Client: The target is an RNA polymerase sigma-70 region 2 domain-containing protein from Amnibacterium flavum, possibly just one domain of it.

Target: MIRVSLRRVAPVPGRVLPHQPLDQLVVLIADGNRAALSQFYDRTAPRVLALVRGSLADDRHCESIAEAVFLEVWRNAGRYDPRAGEPLAWVLTLAREEVTARLSDSERNNGSPTR

Starting nanobody: QVQLQESGGGLVQAGGSLRLSCAASGSIDDLWSAGWYRQAPGKQRELVAHSGIFGNLNYADSVKGRFTISRDNAKNTVYLQMNSLKPEDTAVYYCNAIYYRSRSGSEDYWGQGTQVTVSS

Predicted complex (target, then binder):
Amino acid sequence: MIRVSLRRVAPVPGRVLPHQPLDQLVVLIADGNRAALSQFYDRTAPRVLALVRGSLADDRHCESIAEAVFLEVWRNAGRYDPRAGEPLAWVLTLAREEVTARLSDSERNNGSPTR
Amino acid sequence: QVQLQESGGGLVQAGGSLRLSCAASGSIDDLWSAGWYRQAPGKQRELVAHSGIFGNLNYADSVKGRFTISRDNAKNTVYLQMNSLKPEDTAVYYCNAIYYRSRSGSEDYWGQGTQVTVSS
């Protein structure tokens, strides 16, 4: 139901085809293509969420962290270098960085001068 | 520059329903998220419901099961269906939209607000 109404991708001429290679999706995302971001999300978010859940004790923040990761993809796709690794590895690196940043913020807040 | 136009507020009896609409003037190709906030007199503005970029939904505990947020991307419009209204839901309701630009930060827009009054 939701897939039909929210995530339909046109299979005939447009710039984003079903099952577009992930590296081609990153090129399209760098050009500001929203549909390419949506397909990239659909195909990689399960792995990103698995990593984030495995890194955190609280399930409530996982979706917001994943959203932040894909906003970084949106903003930084033009800086992706295919010679340095596959797109999935790249987005998982962004996910690890986001988790680390969130945990570091938590540690600073716990060390605040309220002691 | 995006403008947001709310509609659908008004006076309703407890137990009744209202549907709020918020039409955004941005491009239908823009990447954006949207939500509804409310502010009762003398209180801070609070989140009611939010629809994220990828369709993830977040609701305030006080409205779960009664309110439903939805979007029609073809019309650049976000809706809040409010059922089983209580006097405690009385507030000015504000539409919020966040537009994400591919090479810059986000742009945060607010509507002017629409009054919802639930009488007992």

How does the nanobody sit?

Consultant: The structures are models, so every effect on binding is a prediction, not a measurement. Numbering is sequential along each chain, not antibody-style.

The binder's three CDR loops rest on a helical face. In CDR1, L31 lies against target R34, L37 and W74. In CDR2, I53 meets target E67 and L71, and F54 meets L37, Y41 and F70. In CDR3, Y100 touches target L71 and W74, and S102 touches W74.

Edited positions are always the binder's, and their contact partners the target's. Each variant is compared with the reference, the best design so far.

Client: Take I to V at position 53 and N to K at position 58. I53 lies against E67 and L71 and bonds to E67 through its backbone, while N58 has no lasting contact. What happens to complex formation?

Consultant: It is predicted to be favoured, and this becomes the reference. V53 keeps the backbone bond and L71, while K58 has no steady partner. Binder F54 gains E67, D29 bonds to target R34, and R103 pairs with target D31. The smaller valine may let the loop settle, but neither edit is tested alone.

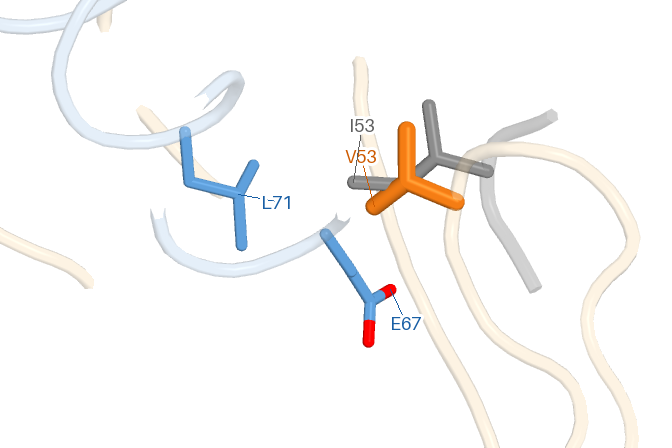
I to V at position 53 near target E67 and L71, with the old side chain gray, the new one orange and target residues blue. These views use one predicted model apiece and draw its polar contacts as dashes; the description keeps to bonds found in a majority of the models.

Client: What's the verdict on W to D at position 32 with I to F at position 98? Neither residue has a steady contact.

Consultant: Strongly unfavourable in the prediction, so the reference stays. No reliable binding arrangement emerges, and the earlier contacts don't explain why.

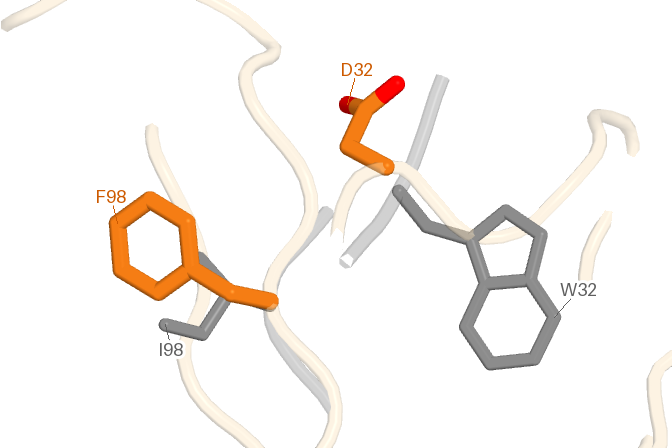
W to D at position 32 and I to F at position 98, overlaid on the reference pose with no target residue close enough to draw.

Client: Try L to F at position 31, N to E at position 56 and G to D at position 105. L31 touches L37 and W74, N56 hydrogen-bonds to E67, and G105 grazes R75. Does the binder attach better?

Consultant: No, it is predicted to attach far less well, with no dependable placement. Glutamate may be repelled by target E67, though any of the edits could be responsible.

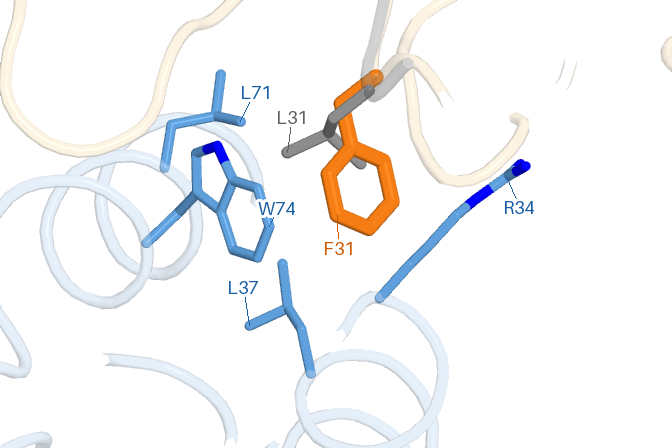
L to F at position 31 near target R34, L37, L71 and W74.

Client: Is binding gained or reduced with Y to M at position 100 and S to G at position 104? Y100 rests on L71 with a backbone bond to W74, and S104 brushes R75.

Consultant: A large gain is predicted, and both edits carry forward. The binder shifts, with M100 against R34 and W74, and G104 skimming W74 and R75. Binder D30 takes over from D29 at target R34, forming a salt bridge, and W32 reaches L37 as L31 loses L37 and W74. Flexible methionine and tiny glycine may together let CDR3 fit more closely.

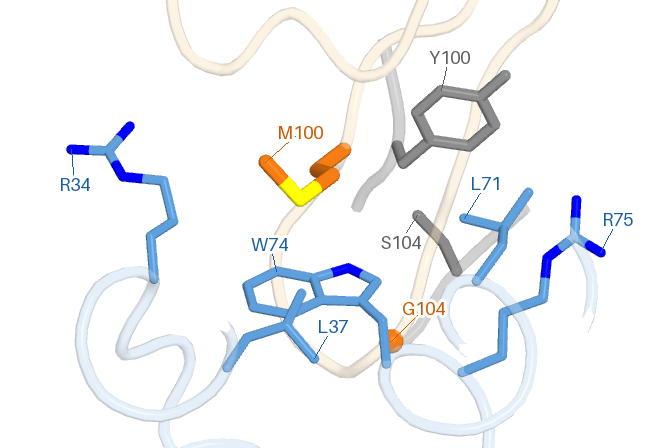
Y to M at position 100 and S to G at position 104 near target R34, L37, L71, W74 and R75.

Client: Predict the effect of S to A at position 33 with I to F at position 98. S33 grazes E67, and I98 has no stable partner.

Consultant: Complex formation is predicted to be strongly disfavoured, and the pair is dropped. The model finds no convincing fit, which such sparse contacts don't explain.

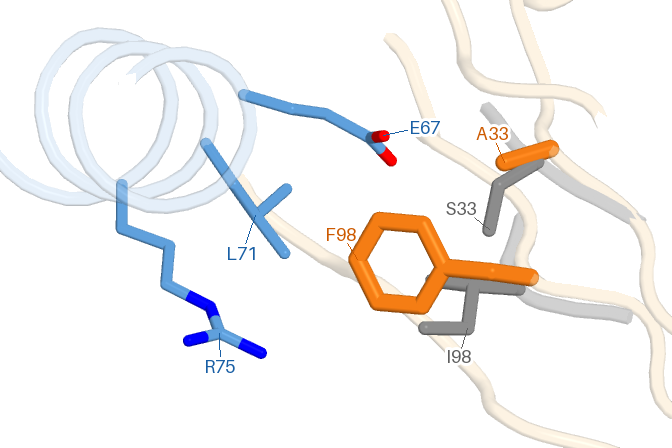
S to A at position 33 and I to F at position 98, overlaid on the reference pose near target E67, L71 and R75.

Client: And the verdict on W to D at position 32, S to A at position 33 and I to F at position 98 together? W32 now lies against L37, E67, F70 and L71 and hydrogen-bonds to E67. The other two are as before.

Consultant: Favourable: predicted binding improves, and all three enter the reference. The binder shifts, and D32 replaces D30 as the salt-bridge partner of target R34. F98 rests on L71, while A33 only brushes E67. Binder F54 gains L37 and E67, and V53 regains its backbone bond to E67.

Only D32 separates this from the previous variant, so it makes the difference here, perhaps by clearing room for F98 while supplying a charge. Yet D32 with F98 fares badly in the earlier background, so the benefit depends on the surrounding residues.

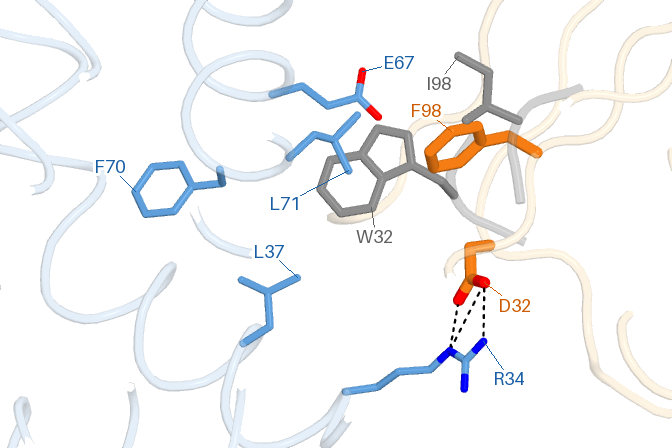
W to D at position 32 and I to F at position 98 near target R34, L37, E67, F70 and L71.

Client: Consider V to M at position 53, F to L at position 98 and M to L at position 100. V53 has its backbone bond to E67, and F98 touches L71. M100 contacts R34, L37, L71 and W74, with a backbone bond to R34. Is attachment better?

Consultant: No, it is predicted to be about as before, so the reference stands. Both backbone bonds survive. L98 hardly reaches L71 and L100 packs only against W74, but M53 adds E67 and L71. Binder F54 also gains target S38, and S106 bonds to R75. Gains and losses plausibly cancel.

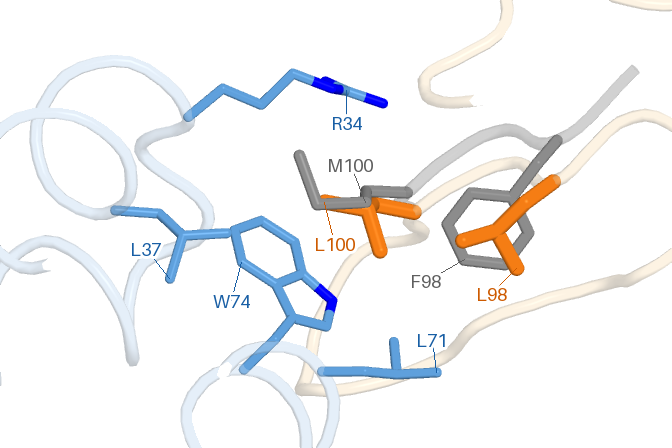
F to L at position 98 and M to L at position 100 near target R34, L37, L71 and W74.

Client: Is binding gained or reduced with K to N at position 58 and M to Y at position 100? K58 now bonds to the backbone of R60, and M100 spans R34, L37, L71 and W74.

Consultant: Sharply reduced, by prediction. N58 loses its partner, and Y100 keeps the backbone bond to R34 but no longer packs against it. The binder shifts and its F54 leaves E67. Asparagine may be too short, or tyrosine too rigid.

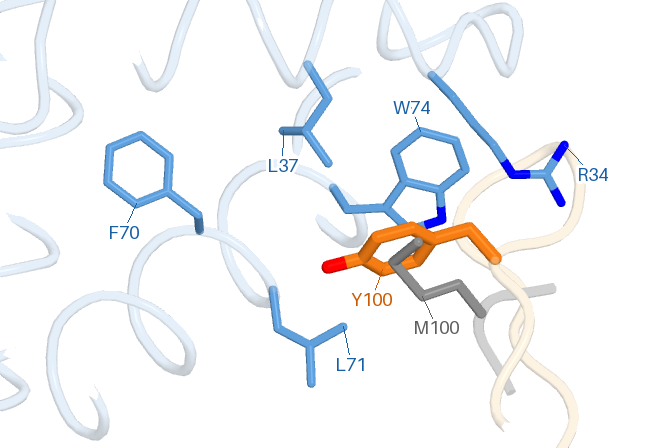
M to Y at position 100 near target R34, L37, F70, L71 and W74.

Client: How does complex formation respond to N to H at position 56 and L to H at position 57? N56 hydrogen-bonds to E67, and L57 skims E63.

Consultant: It is predicted to be disfavoured. H56 bonds to Y41 and leans on E63, H57 has no lasting contact, and binder H50 stops packing against E67. The new contacts apparently don't repay the loss at E67.

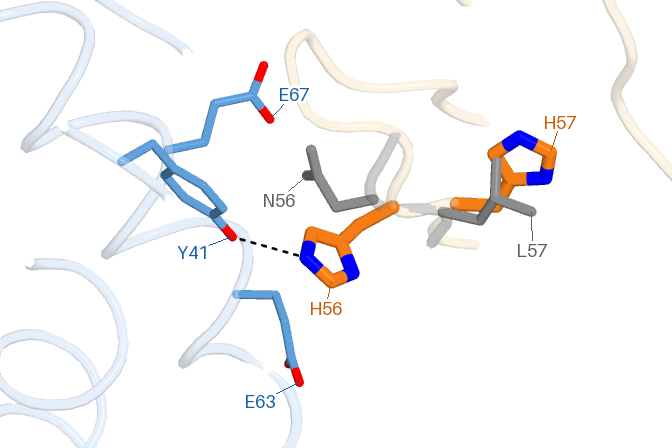
N to H at position 56 and L to H at position 57 near target Y41, E63 and E67.

Client: What's the verdict on V to K at position 53 and K to Y at position 58? V53 bonds through its backbone to E67, and K58 to the backbone of R60.

Consultant: Unfavourable, with much weaker predicted binding and no trustworthy pose. A charge may sit poorly near hydrophobic L71, and tyrosine may not reproduce the lysine's bond.

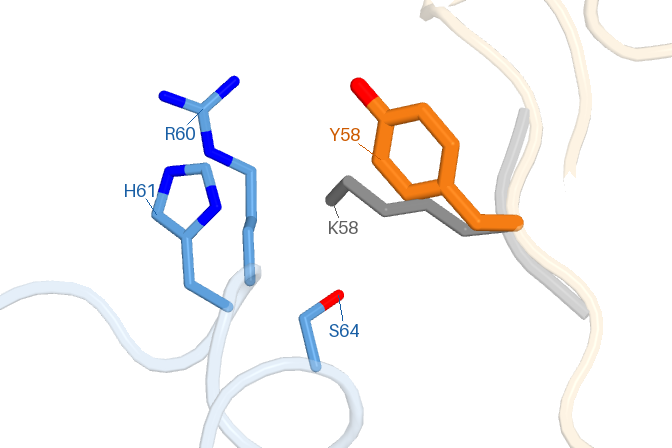
K to Y at position 58, overlaid on the reference pose near target R60, H61 and S64.

Client: Does it attach better after D to E at position 32 and G to D at position 52? D32 pairs with R34, and G52 grazes E67.

Consultant: No, far less well in the model, which cannot place it with confidence. Glutamate keeps the charge but adds length, while D52 probably crowds and repels target E67.

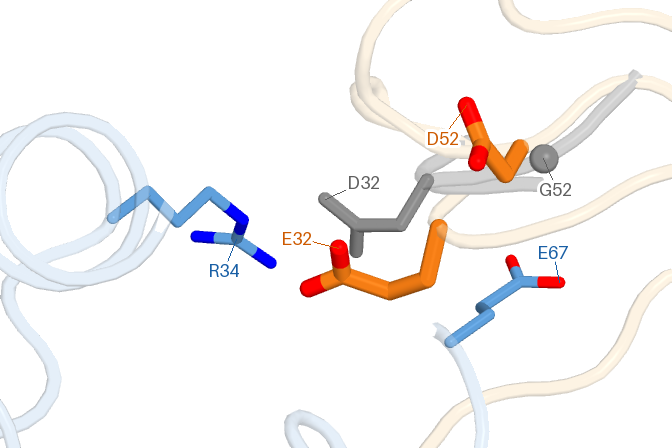
D to E at position 32 and G to D at position 52, overlaid on the reference pose near target R34 and E67.

Client: Is binding gained or reduced with F to V at position 54 and G to K at position 104? F54 sits among L37, Y41, E67 and F70, and G104 brushes W74 and R75.

Consultant: A large reduction is predicted, with no settled arrangement. Valine probably underfills the ring's space, and lysine brings positive charge near target R75.

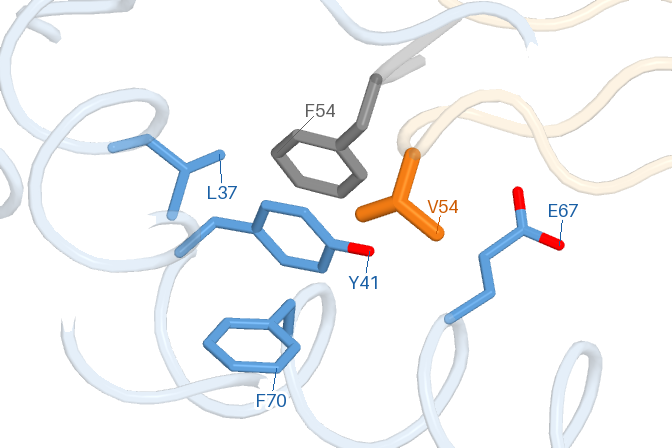
F to V at position 54 near target L37, Y41, E67 and F70.

Client: Predict the outcome of N to D at position 56 and G to N at position 104. N56 bonds to E67, and G104 lightly touches W74 and R75.

Consultant: Complex formation is predicted to be heavily disfavoured. D56 meets E63 instead, and N104 has no steady contact. As the binder shifts, its H50 stops packing on E67 and its G105 loses a backbone bond to W74. Aspartate lacks asparagine's hydrogen-bond donor and likely repels E67, while CDR3 may need glycine's flexibility.

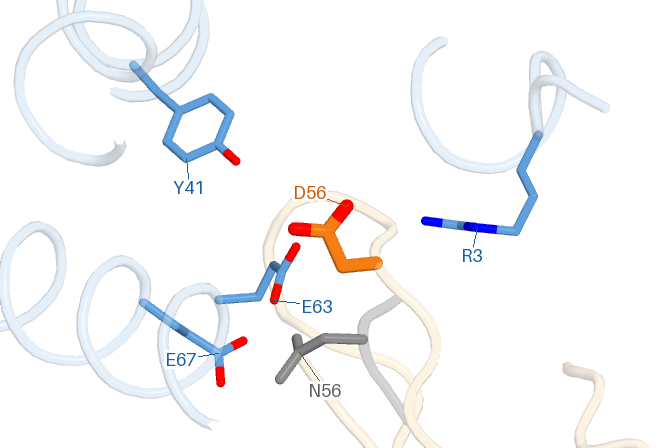
N to D at position 56 near target R3, Y41, E63 and E67.

Client: Your verdict on F to R at position 54 and S to A at position 106? F54 contacts L37, Y41, E67 and F70, and S106 just reaches R75.

Consultant: Predicted binding is much weaker, and no credible pose appears. Arginine likely suits that largely hydrophobic patch poorly, though the alanine may contribute.

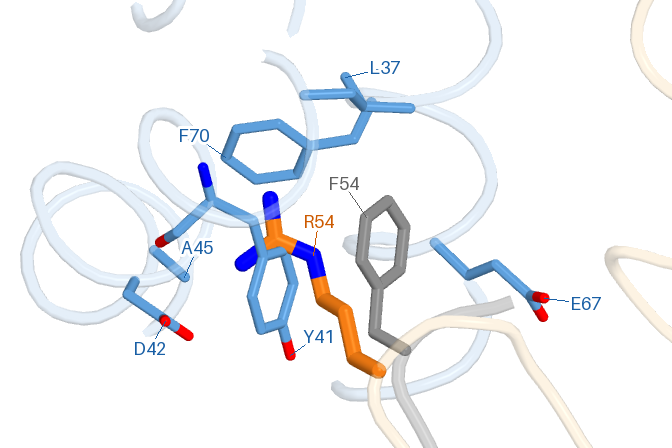
F to R at position 54, overlaid on the reference pose near target L37, Y41, E67 and F70.

Client: Is attachment better with V to R at position 53 and N to S at position 56? Both residues bond to E67, V53 through its backbone.

Consultant: No, it is predicted to be far poorer, without a reliable fit. Position 53 may reject a long charged side chain even beside E67, and serine may be too short to replace asparagine.

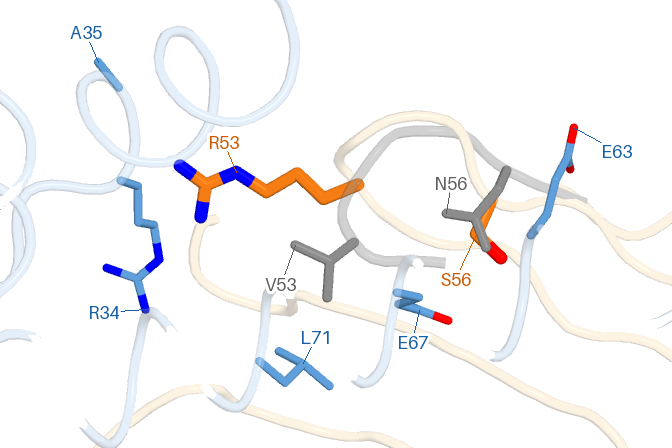
V to R at position 53 and N to S at position 56, overlaid on the reference pose near target R34, E63, E67 and L71.

Client: Is binding gained or reduced with N to G at position 56 and L to G at position 57? N56 holds E67, and L57 grazes E63.

Consultant: Greatly reduced, the model suggests. Neither glycine keeps a contact, the binder shifts, and its H50 no longer packs on E67. Paired glycines probably loosen CDR2 besides removing a hydrogen bond.

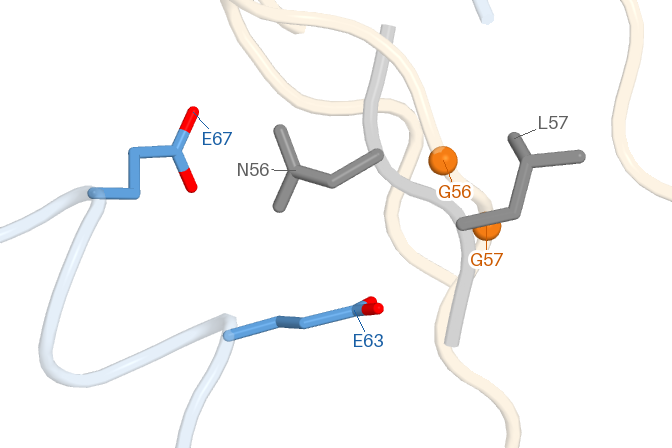
N to G at position 56 and L to G at position 57 near target E63 and E67.

Client: What do D to Y at position 32 and N to E at position 56 do to complex formation? D32 pairs with R34, and N56 bonds to E67.

Consultant: It is predicted to be strongly disfavoured, with the placement left uncertain. Tyrosine cannot make the salt bridge, and glutamate would face two target acids, E63 and E67.

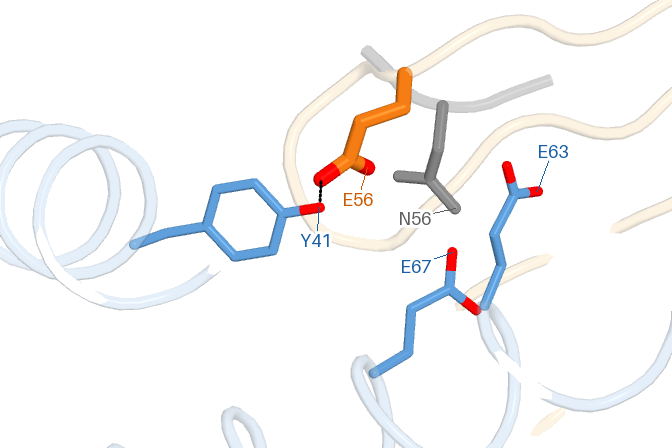
N to E at position 56 near target Y41, E63 and E67.

Client: What's the verdict on D to G at position 32 and F to W at position 98? D32 pairs with R34, and F98 rests on L71.

Consultant: Very unfavourable for predicted binding, with no dependable pose. Glycine gives up the charge pair, and tryptophan may be too bulky beside target L71.

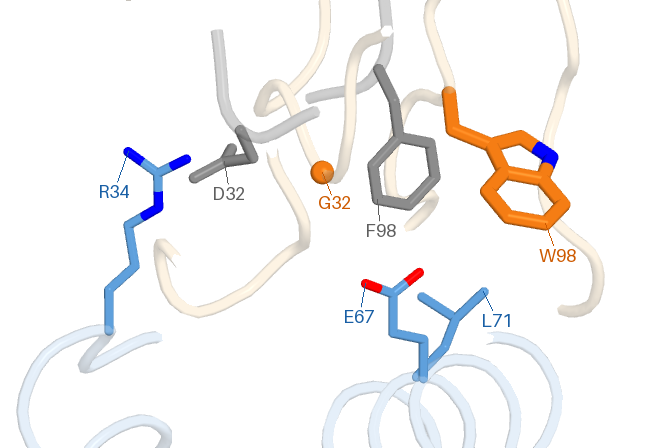
D to G at position 32 and F to W at position 98 near target R34, E67 and L71.

Client: Which design comes out best?

Consultant: The reference carrying D32, A33, V53, K58, F98, M100 and G104. It is predicted to bind far better than the start, with a confidently modelled interface.

Its sequence: QVQLQESGGGLVQAGGSLRLSCAASGSIDDLDAAGWYRQAPGKQRELVAHSGVFGNLKYADSVKGRFTISRDNAKNTVYLQMNSLKPEDTAVYYCNAFYMRSRGGSEDYWGQGTQVTVSS

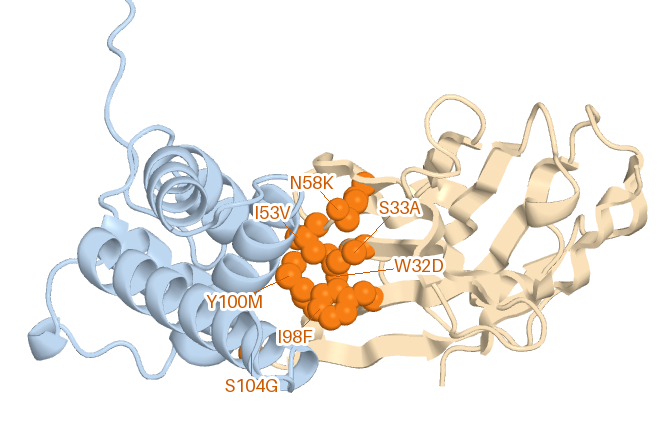
The whole final complex, with the target pale blue, the binder pale orange and side chains that differ from the start as orange spheres.

Client: So what does this target want from a binder?

Consultant: The predictions favour a hydrophobic centre ringed by polar bonds. Binder F54 supplies an aromatic ring against target L37, Y41 and F70. F98 covers L71, and flexible M100 spans R34, L37, L71 and W74. Leucines at those two positions are tolerated alongside M53.

Around that centre, binder D32 offers a short acid to target R34, while H50, N56 and the V53 backbone hydrogen-bond to E67. Binder K58 and framework D61 hold target R60. The backbones of binder R101 and G105 bond to W74, with glycine favoured at position 104 between them.

The predictions argue against acids at binder positions 52 and 56, positive charges at 53 and 54, shrinking F54, and replacing D32 or N56 in this design. Those lessons all come from combined edits, so they are strongest where several variants agree, as at position 56.